# Side-chain swaps in a nanobody designed against an OmpR/PhoB-type domain

The target is an OmpR/PhoB-type domain-containing protein from Alphaproteobacteria.

Target sequence: MKPTAYYERRIVELETEVERLTQVAEADRGKRAPLEWGLTPAENAIVCRLAFRELASVESLRMAAGSKSNGTVRVQLHNAKRKLKPHGYTIRNIYGHGYTVSDRLKLKREICGA

Starting nanobody, numbered sequentially along the chain: QVQLVESGGGLVQAGGSLRLSCAASGRIDSNYIMGWFRQAPGKERDIVAAIFWSGGTAYYADSVKGRFTISRDNAKNTVYLQMNSLKPEDTAVYYCNAFNINSGPGPEDGSWGQGTQVTVSS

The two are predicted to dock like this:
Amino acid sequence: MKPTAYYERRIVELETEVERLTQVAEADRGKRAPLEWGLTPAENAIVCRLAFRELASVESLRMAAGSKSNGTVRVQLHNAKRKLKPHGYTIRNIYGHGYTVSDRLKLKREICGA
Amino acid sequence: QVQLVESGGGLVQAGGSLRLSCAASGRIDSNYIMGWFRQAPGKERDIVAAIFWSGGTAYYADSVKGRFTISRDNAKNTVYLQMNSLKPEDTAVYYCNAFNINSGPGPEDGSWGQGTQVTVSS
Repeated sequence: MKPTAYYERRIVELETEVERLTQVAEADRGKRAPLEWGLTPAENAIVCRLAFRELASVESLRMAAGSKSNGTVRVQLHNAKRKLKPHGYTIRNIYGHGYTVSDRLKLKREICGA
Repeated sequence: QVQLVESGGGLVQAGGSLRLSCAASGRIDSNYIMGWFRQAPGKERDIVAAIFWSGGTAYYADSVKGRFTISRDNAKNTVYLQMNSLKPEDTAVYYCNAFNINSGPGPEDGSWGQGTQVTVSS
């Protein structure tokens, strides 16, 4: 089983992985924090990913925001932290491994499109 | 104010297993992360594993992945560390930690237990 059968199997494997990654990236589509919080679309995506998961890696947040680099995501996280603070929410990096938000279940209830 | 009491430490041969327990007293809400840290002589205190109290999401240091398992029992206010395939380099004092995401800068300012010695002999 070499050229054709091997490549046919690889194509199915890759198509399956593409579908999985697309579903991860779009998992929170349509979810929206209150408009008055002034989040950009990328910041909203980050906040929603944090609200619906206990821990989110920088990569997961990058995929949610559609951002090209982790550096961009860290700027978006900084801005999101600032915009959430007046509403009583804290975003924290946990052991250099990922990010979490305080009062996550309360935040989840404030998000539309859940 | 959360008070923590560790137990389950001891002396074990390399390749062996131990289970640490940490009983918490006081209120633990959905903002808490419970963790195990360890400190070998002359070394800094390092994270081993942590668990989100509410949903049970777990984190592991690379050096213990696949060998250690953190778990919690919300009804008993207890967190556990199952340590399998122990190595001499796992020898340390193990500390339980509880910290509230909303209250402090990080785990170093949370509540700590007194520590329990784990010694792994060759």

All structures and binding outcomes here are computed predictions, not laboratory measurements.

## Step 1: Ile33Val

Ile33Val is predicted to leave binding about the same, so the starting design remains the incumbent. In CDR1, isoleucine rests against the target's Ile94. Valine, one carbon shorter, gives up that contact and only grazes the target's Tyr95. Binder Asn31 gains packing on target Ser102, which may offset the loss.

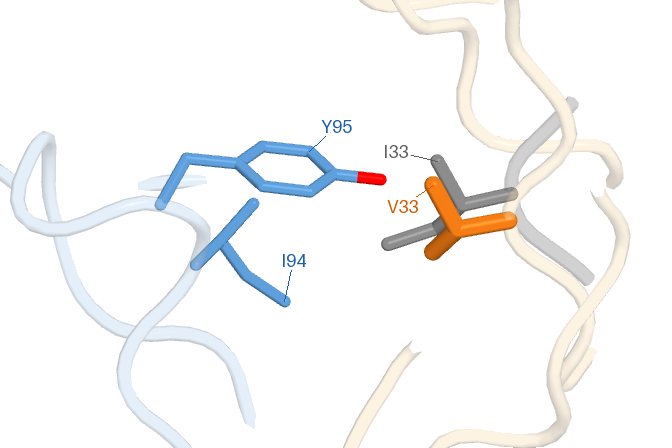
Ile33Val near target Ile94 and Tyr95, with the old side chain gray, the new one orange and target residues blue. Each close-up shows one of several predicted models, with close polar atoms joined by dashes; the description keeps to bonds found in a majority of the models.

## Step 2: Phe52Tyr

Phe52Tyr is predicted to impair binding severely. The CDR2 phenylalanine packs against the target's Glu54, Leu55 and Thr100, whereas the tyrosine variant has no reliable docked position. The added hydroxyl may be too bulky or too polar for this patch.

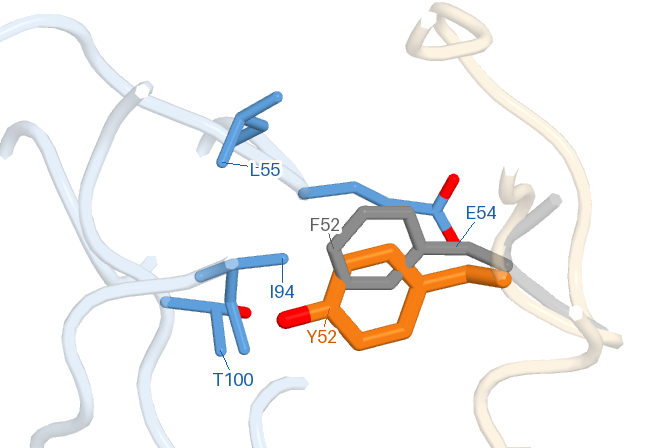
Phe52Tyr laid onto the incumbent's pose, with target Glu54, Leu55, Ile94 and Thr100.

## Step 3: Asn102Lys

Asn102Lys is predicted to improve binding and becomes the incumbent. The CDR3 asparagine hydrogen-bonds to the target's Thr90 and Ser102. Lysine gives up those bonds but still packs on Ser102, and it reaches the Gly88 backbone with a hydrogen bond and Asp103 with a salt bridge. A long, flexible, positive side chain appears to suit these target loops.

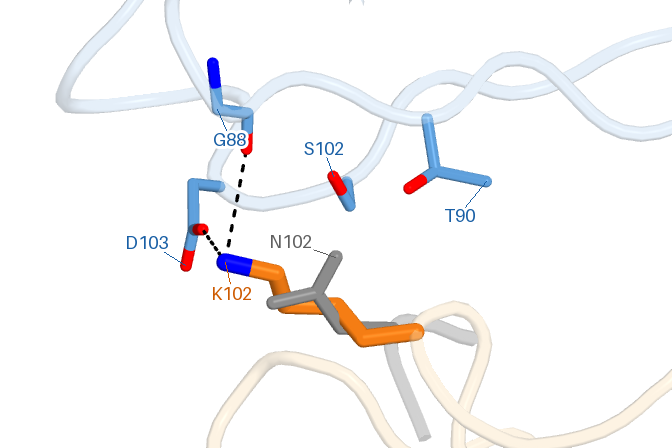
Asn102Lys with target Gly88, Thr90, Ser102 and Asp103.

## Step 4: Asn31Arg

With Asn31Arg, predicted binding is greatly impaired. The CDR1 asparagine packs on the target's Ser102 and hydrogen-bonds to both the backbone and side chain of Asp103. Arginine could in principle pair with that aspartate, yet no dependable complex emerges. It may be too long to reproduce the amide's close-range bonds.

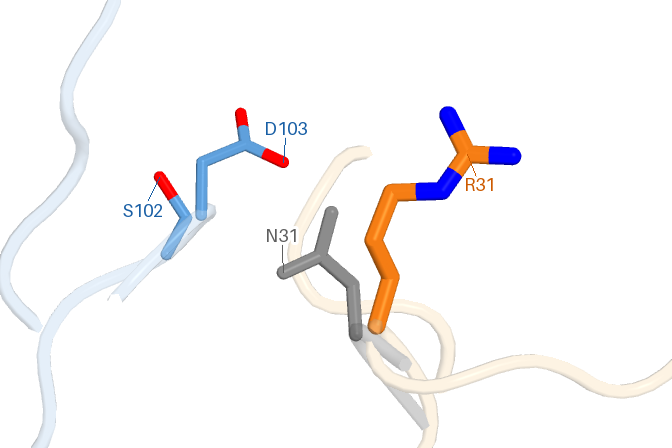
Asn31Arg laid onto the incumbent's pose, with target Ser102 and Asp103.

## Step 5: Asn31Tyr

Asn31Tyr is also expected to impair binding heavily, and the model cannot place the variant with confidence. Tyrosine carries its hydroxyl at the far end of a rigid ring, probably out of position for the bonds that asparagine makes to target Asp103.

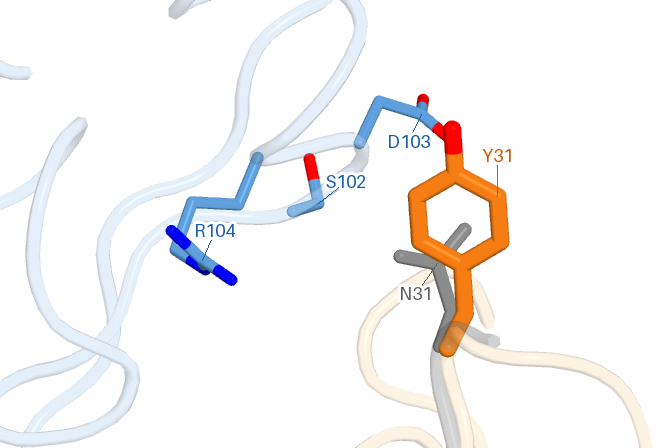
Asn31Tyr laid onto the incumbent's pose, with target Ser102, Asp103 and Arg104.

## Step 6: Phe52Leu

The Phe52Leu swap is predicted to impair binding sharply. Leucine is still hydrophobic, but it lacks the flat ring that lies against target Glu54, Leu55 and Thr100, and the docking becomes uncertain. Together with the tyrosine result, this suggests a requirement for phenylalanine's particular shape.

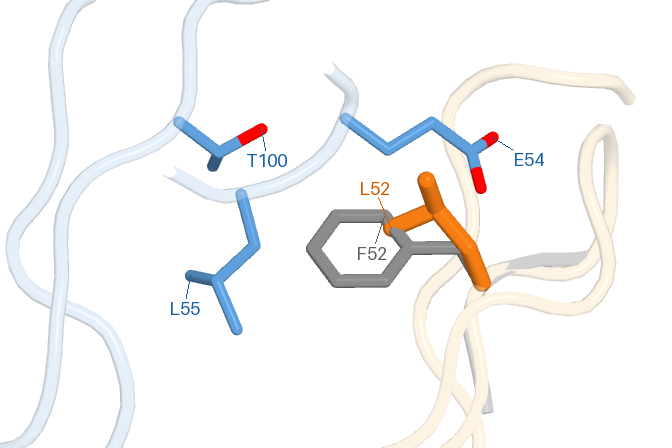
Phe52Leu laid onto the incumbent's pose, with target Glu54, Leu55 and Thr100.

## Step 7: Asn31Ser

For Asn31Ser, the model predicts greatly impaired binding, again without a trustworthy pose. Serine is small and polar, so excess bulk cannot explain every loss at this position. More likely, asparagine has the reach and hydrogen-bonding geometry to engage both the backbone and side chain of target Asp103.

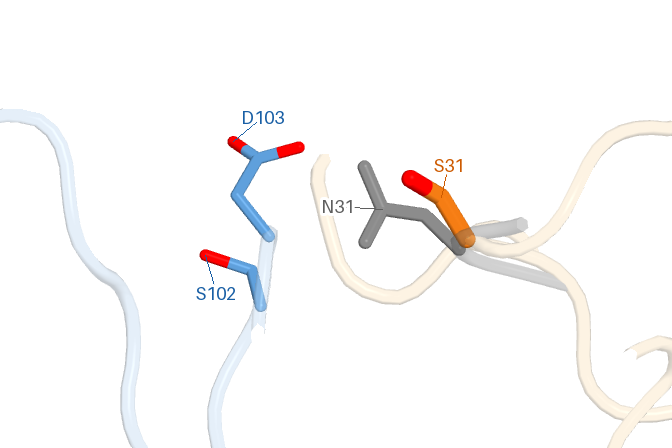
Asn31Ser laid onto the incumbent's pose, with target Ser102 and Asp103.

## Step 8: Ile101Met

Ile101Met is predicted to impair binding. In CDR3, both residues form a backbone hydrogen bond to the target's Arg92 and pack on Arg92, Thr100 and Ser102. The contacts therefore do not explain the difference, though methionine's greater flexibility may carry a cost.

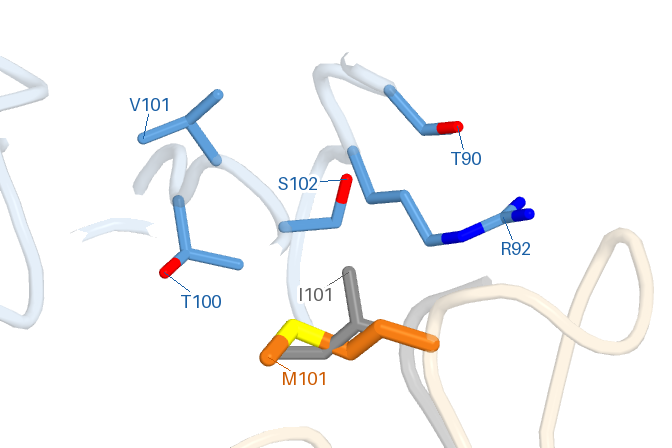
Ile101Met with target Thr90, Arg92, Thr100, Val101 and Ser102.

## Step 9: Ile101Asp

A large impairment in binding is predicted for Ile101Asp. Isoleucine lies across target Arg92, Thr100 and Ser102, while the aspartate variant yields no convincing complex. Despite the nearby arginine, a short, charged side chain seems a poor substitute for nonpolar packing.

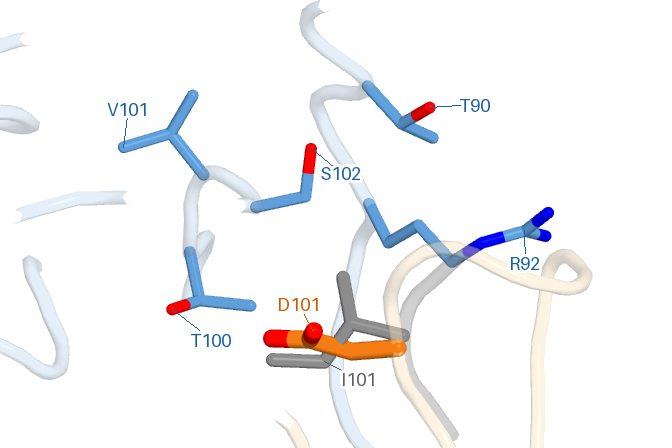
Ile101Asp laid onto the incumbent's pose, with target Thr90, Arg92, Thr100, Val101 and Ser102.

## Step 10: Gly104Gln

Gly104Gln is predicted to improve binding and joins Lys102 in the incumbent. This CDR3 position keeps its backbone hydrogen bond to target Arg92, and the new side chain adds no contact. Elsewhere in the binder, Lys102 gains a backbone bond to Arg92 as Pro105 loses its own, and Phe99 now packs on target Ile94. Replacing flexible glycine may favor a better-fitting loop conformation.

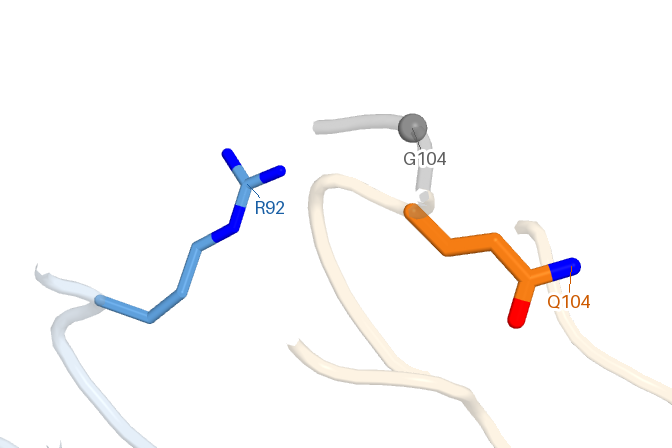
Gly104Gln with target Arg92.

## Step 11: Ala50Val

Predicted binding is impaired by Ala50Val. Both residues touch the target's Tyr95 from CDR2, but with valine, binder Tyr59 loses its packing on that ring. The binder's Phe99 also leaves target Ile94, and Lys102 loses its backbone bond to target Arg92. The branched side chain may hold the surfaces slightly apart.

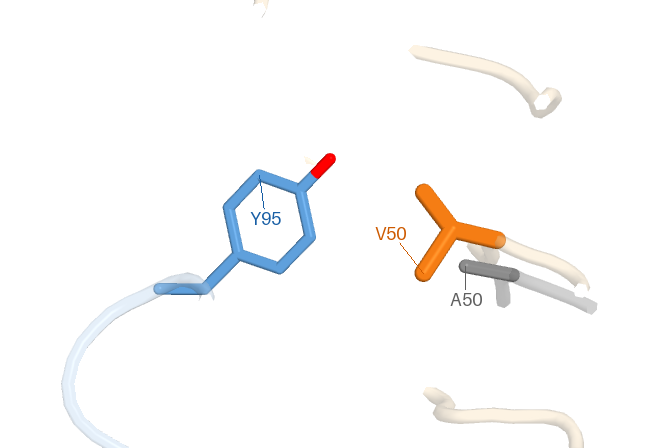
Ala50Val with target Tyr95.

## Step 12: Pro107Leu

Pro107Leu is predicted to impair binding substantially. The CDR3 proline packs on target Tyr95, whereas leucine finds no lasting contact. Binder Asn31 and Phe99 lose packing on target Asp103 and Ile94, respectively, and a backbone bond to target Arg92 passes from binder Lys102 to Ser103. Proline's ring probably helps hold the loop in shape.

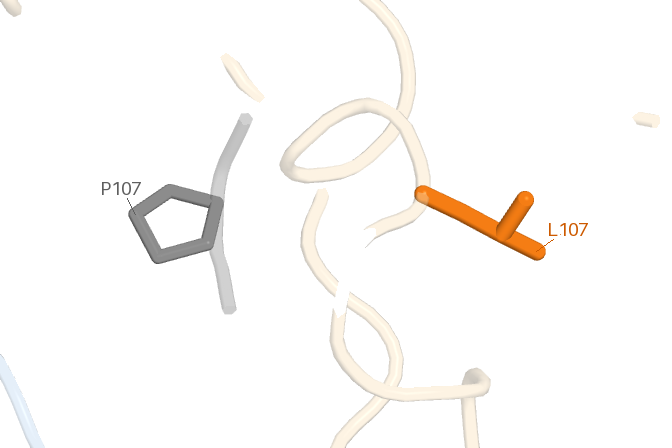
Pro107Leu with the old binder laid onto the new pose, and no target residue close enough to draw.

## Step 13: Gly55Ile

The prediction for Gly55Ile is strongly impaired binding. This CDR2 position retains its backbone hydrogen bond to target Glu54 and adds packing there, but neighboring binder Gly56 loses its backbone bond to the same glutamate. Isoleucine may distort a turn that depends on glycine's conformational freedom.

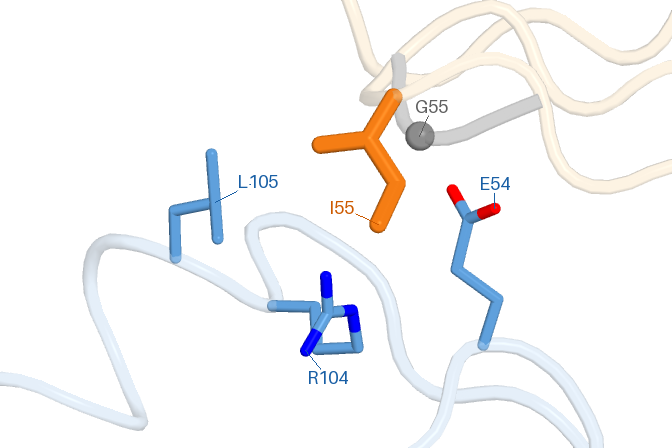
Gly55Ile with target Glu54, Arg104 and Leu105.

## Step 14: Lys102Arg

Lys102Arg is expected to impair binding greatly. Arginine preserves the salt bridge to target Asp103 but loses lysine's hydrogen bond to Gly88, backbone bond to Arg92 and packing on Ser102. Binder Ser103 picks up a backbone bond to target Arg92, while binder Asn31, Gly56 and Pro107 all shed contacts. Charge alone seems insufficient, and the broad guanidinium group may not fit where lysine's amine does.

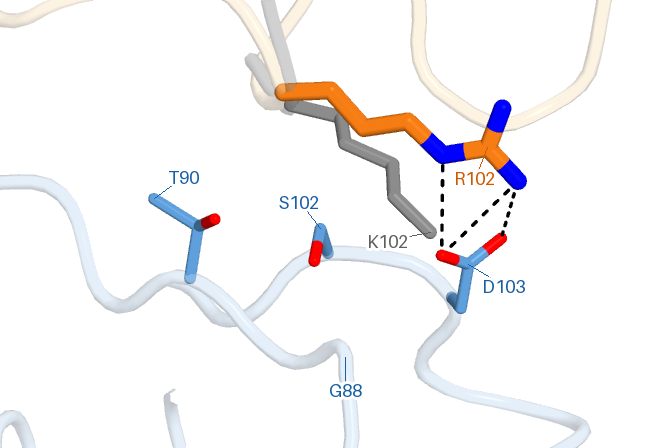
Lys102Arg with target Gly88, Thr90, Ser102 and Asp103.

## Step 15: Gly56Pro

Gly56Pro is predicted to impair binding. The CDR2 glycine makes a backbone hydrogen bond to target Glu54, which proline merely brushes. Proline has no backbone NH to donate, a likely reason for the loss, and new packing of binder Thr57 on target Leu55 does not compensate.

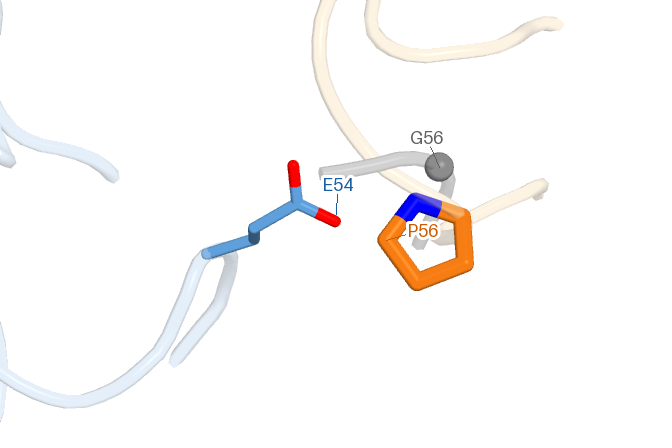
Gly56Pro with target Glu54.

## Step 16: Ile101Asn

With Ile101Asn, the model predicts severely impaired binding. In the incumbent, isoleucine bonds through its backbone to target Arg92 and packs on Thr100 and Ser102. The variant docks differently, with asparagine packing on target Ser57 and forming a backbone bond to it. Across the swaps tried here, the site appears to prefer a nonpolar side chain, ideally a branched one.

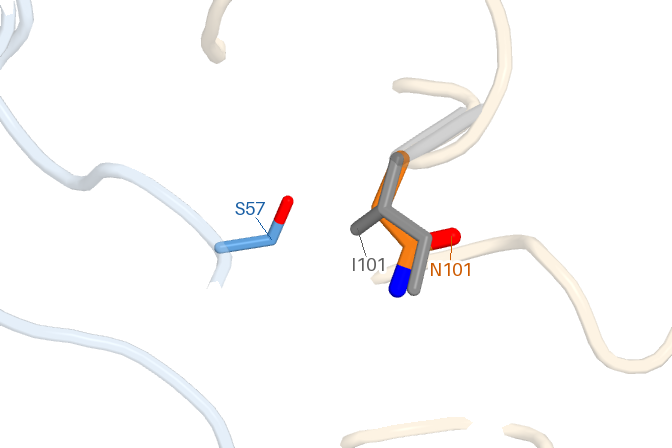
Ile101Asn with the old binder laid onto the new pose, showing target Ser57.

## Step 17: Phe99Trp

Phe99Trp is predicted to improve binding, and the swap enters the incumbent. The CDR3 phenylalanine packs on target Ile94, and the larger indole covers Arg92 as well. Binder Phe52 and Tyr59 also gain packing on Ile94, with Tyr59 reaching target Leu55 too. Binder Asn31, Ile33 and framework Ile47 lose packing on target Ser102, Ile94 and Tyr95, respectively. The aromatic cluster around Ile94 plausibly outweighs these losses.

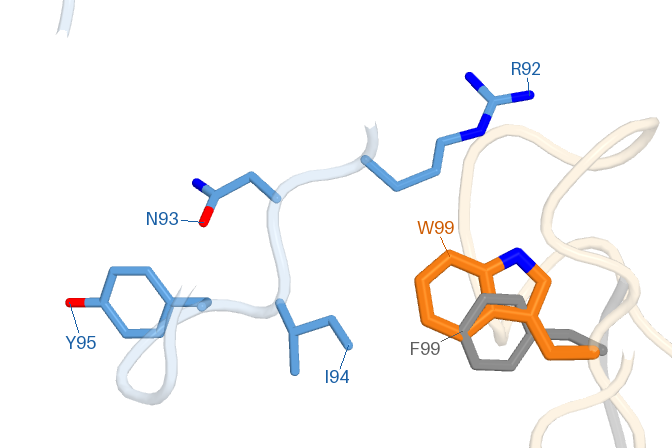
Phe99Trp with target Arg92, Asn93, Ile94 and Tyr95.

## Step 18: Ser54Gly

Ser54Gly leaves predicted binding essentially unchanged and is not carried forward. The CDR2 serine only skims the target's Glu54 and Leu105, and glycine still skims Glu54. The side chain seems to contribute little.

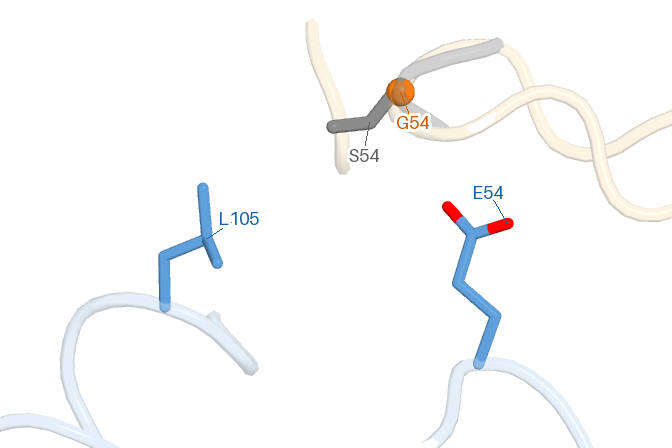
Ser54Gly with target Glu54 and Leu105.

## The final design

The best design overall carries Phe99Trp/Asn102Lys/Gly104Gln, all in CDR3. It is predicted to bind far better than the starting nanobody, and its interface is modelled with confidence.

Final sequence: QVQLVESGGGLVQAGGSLRLSCAASGRIDSNYIMGWFRQAPGKERDIVAAIFWSGGTAYYADSVKGRFTISRDNAKNTVYLQMNSLKPEDTAVYYCNAWNIKSQPGPEDGSWGQGTQVTVSS

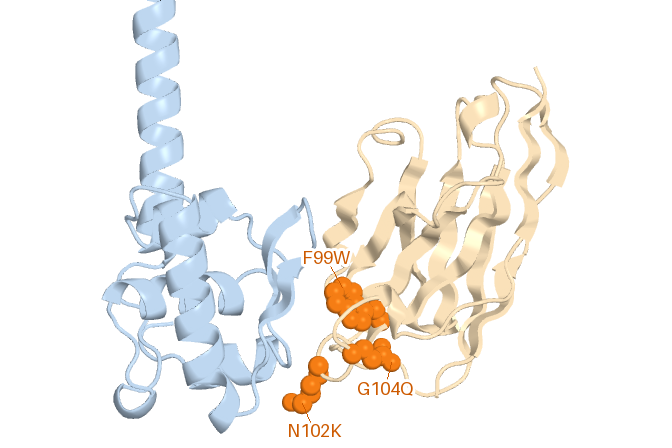
The final complex, with the target pale blue, the binder pale orange and the side chains that differ from the start as orange spheres.

## What this target wants from a binder

On the target strand bearing Arg92 and Ile94, the predictions favor aromatic packing and backbone hydrogen bonds. Binder Trp99 covers both residues, while Ile101 and Lys102 bond to Arg92 through their backbones. Isoleucine is preferred at binder position 101 over methionine, and far more so over aspartate or asparagine. Binder Phe52 spans target Glu54, Leu55, Ile94 and Thr100 and tolerates neither tyrosine nor leucine. Binder Tyr59 adds packing on target Leu55, Ile94 and His97.

At target Asp103, the predictions favor precisely sized polar partners: binder Asn31 for hydrogen bonds and Lys102 for a salt bridge, with the lysine also reaching the target's Gly88 backbone. Arginine fares poorly at both positions, as do tyrosine and serine at position 31.

Around target Glu54, they favor keeping binder Gly55, Gly56 and Thr57, whose backbones all bond to the glutamate. Elsewhere in the binder, they favor glutamine over glycine at 104, a small alanine at 50 and proline at 107, while positions 33 and 54 accept the modest trimming tried. The swaps to avoid are those that crowd or reshape these loops, even when they keep a charge or add a contact.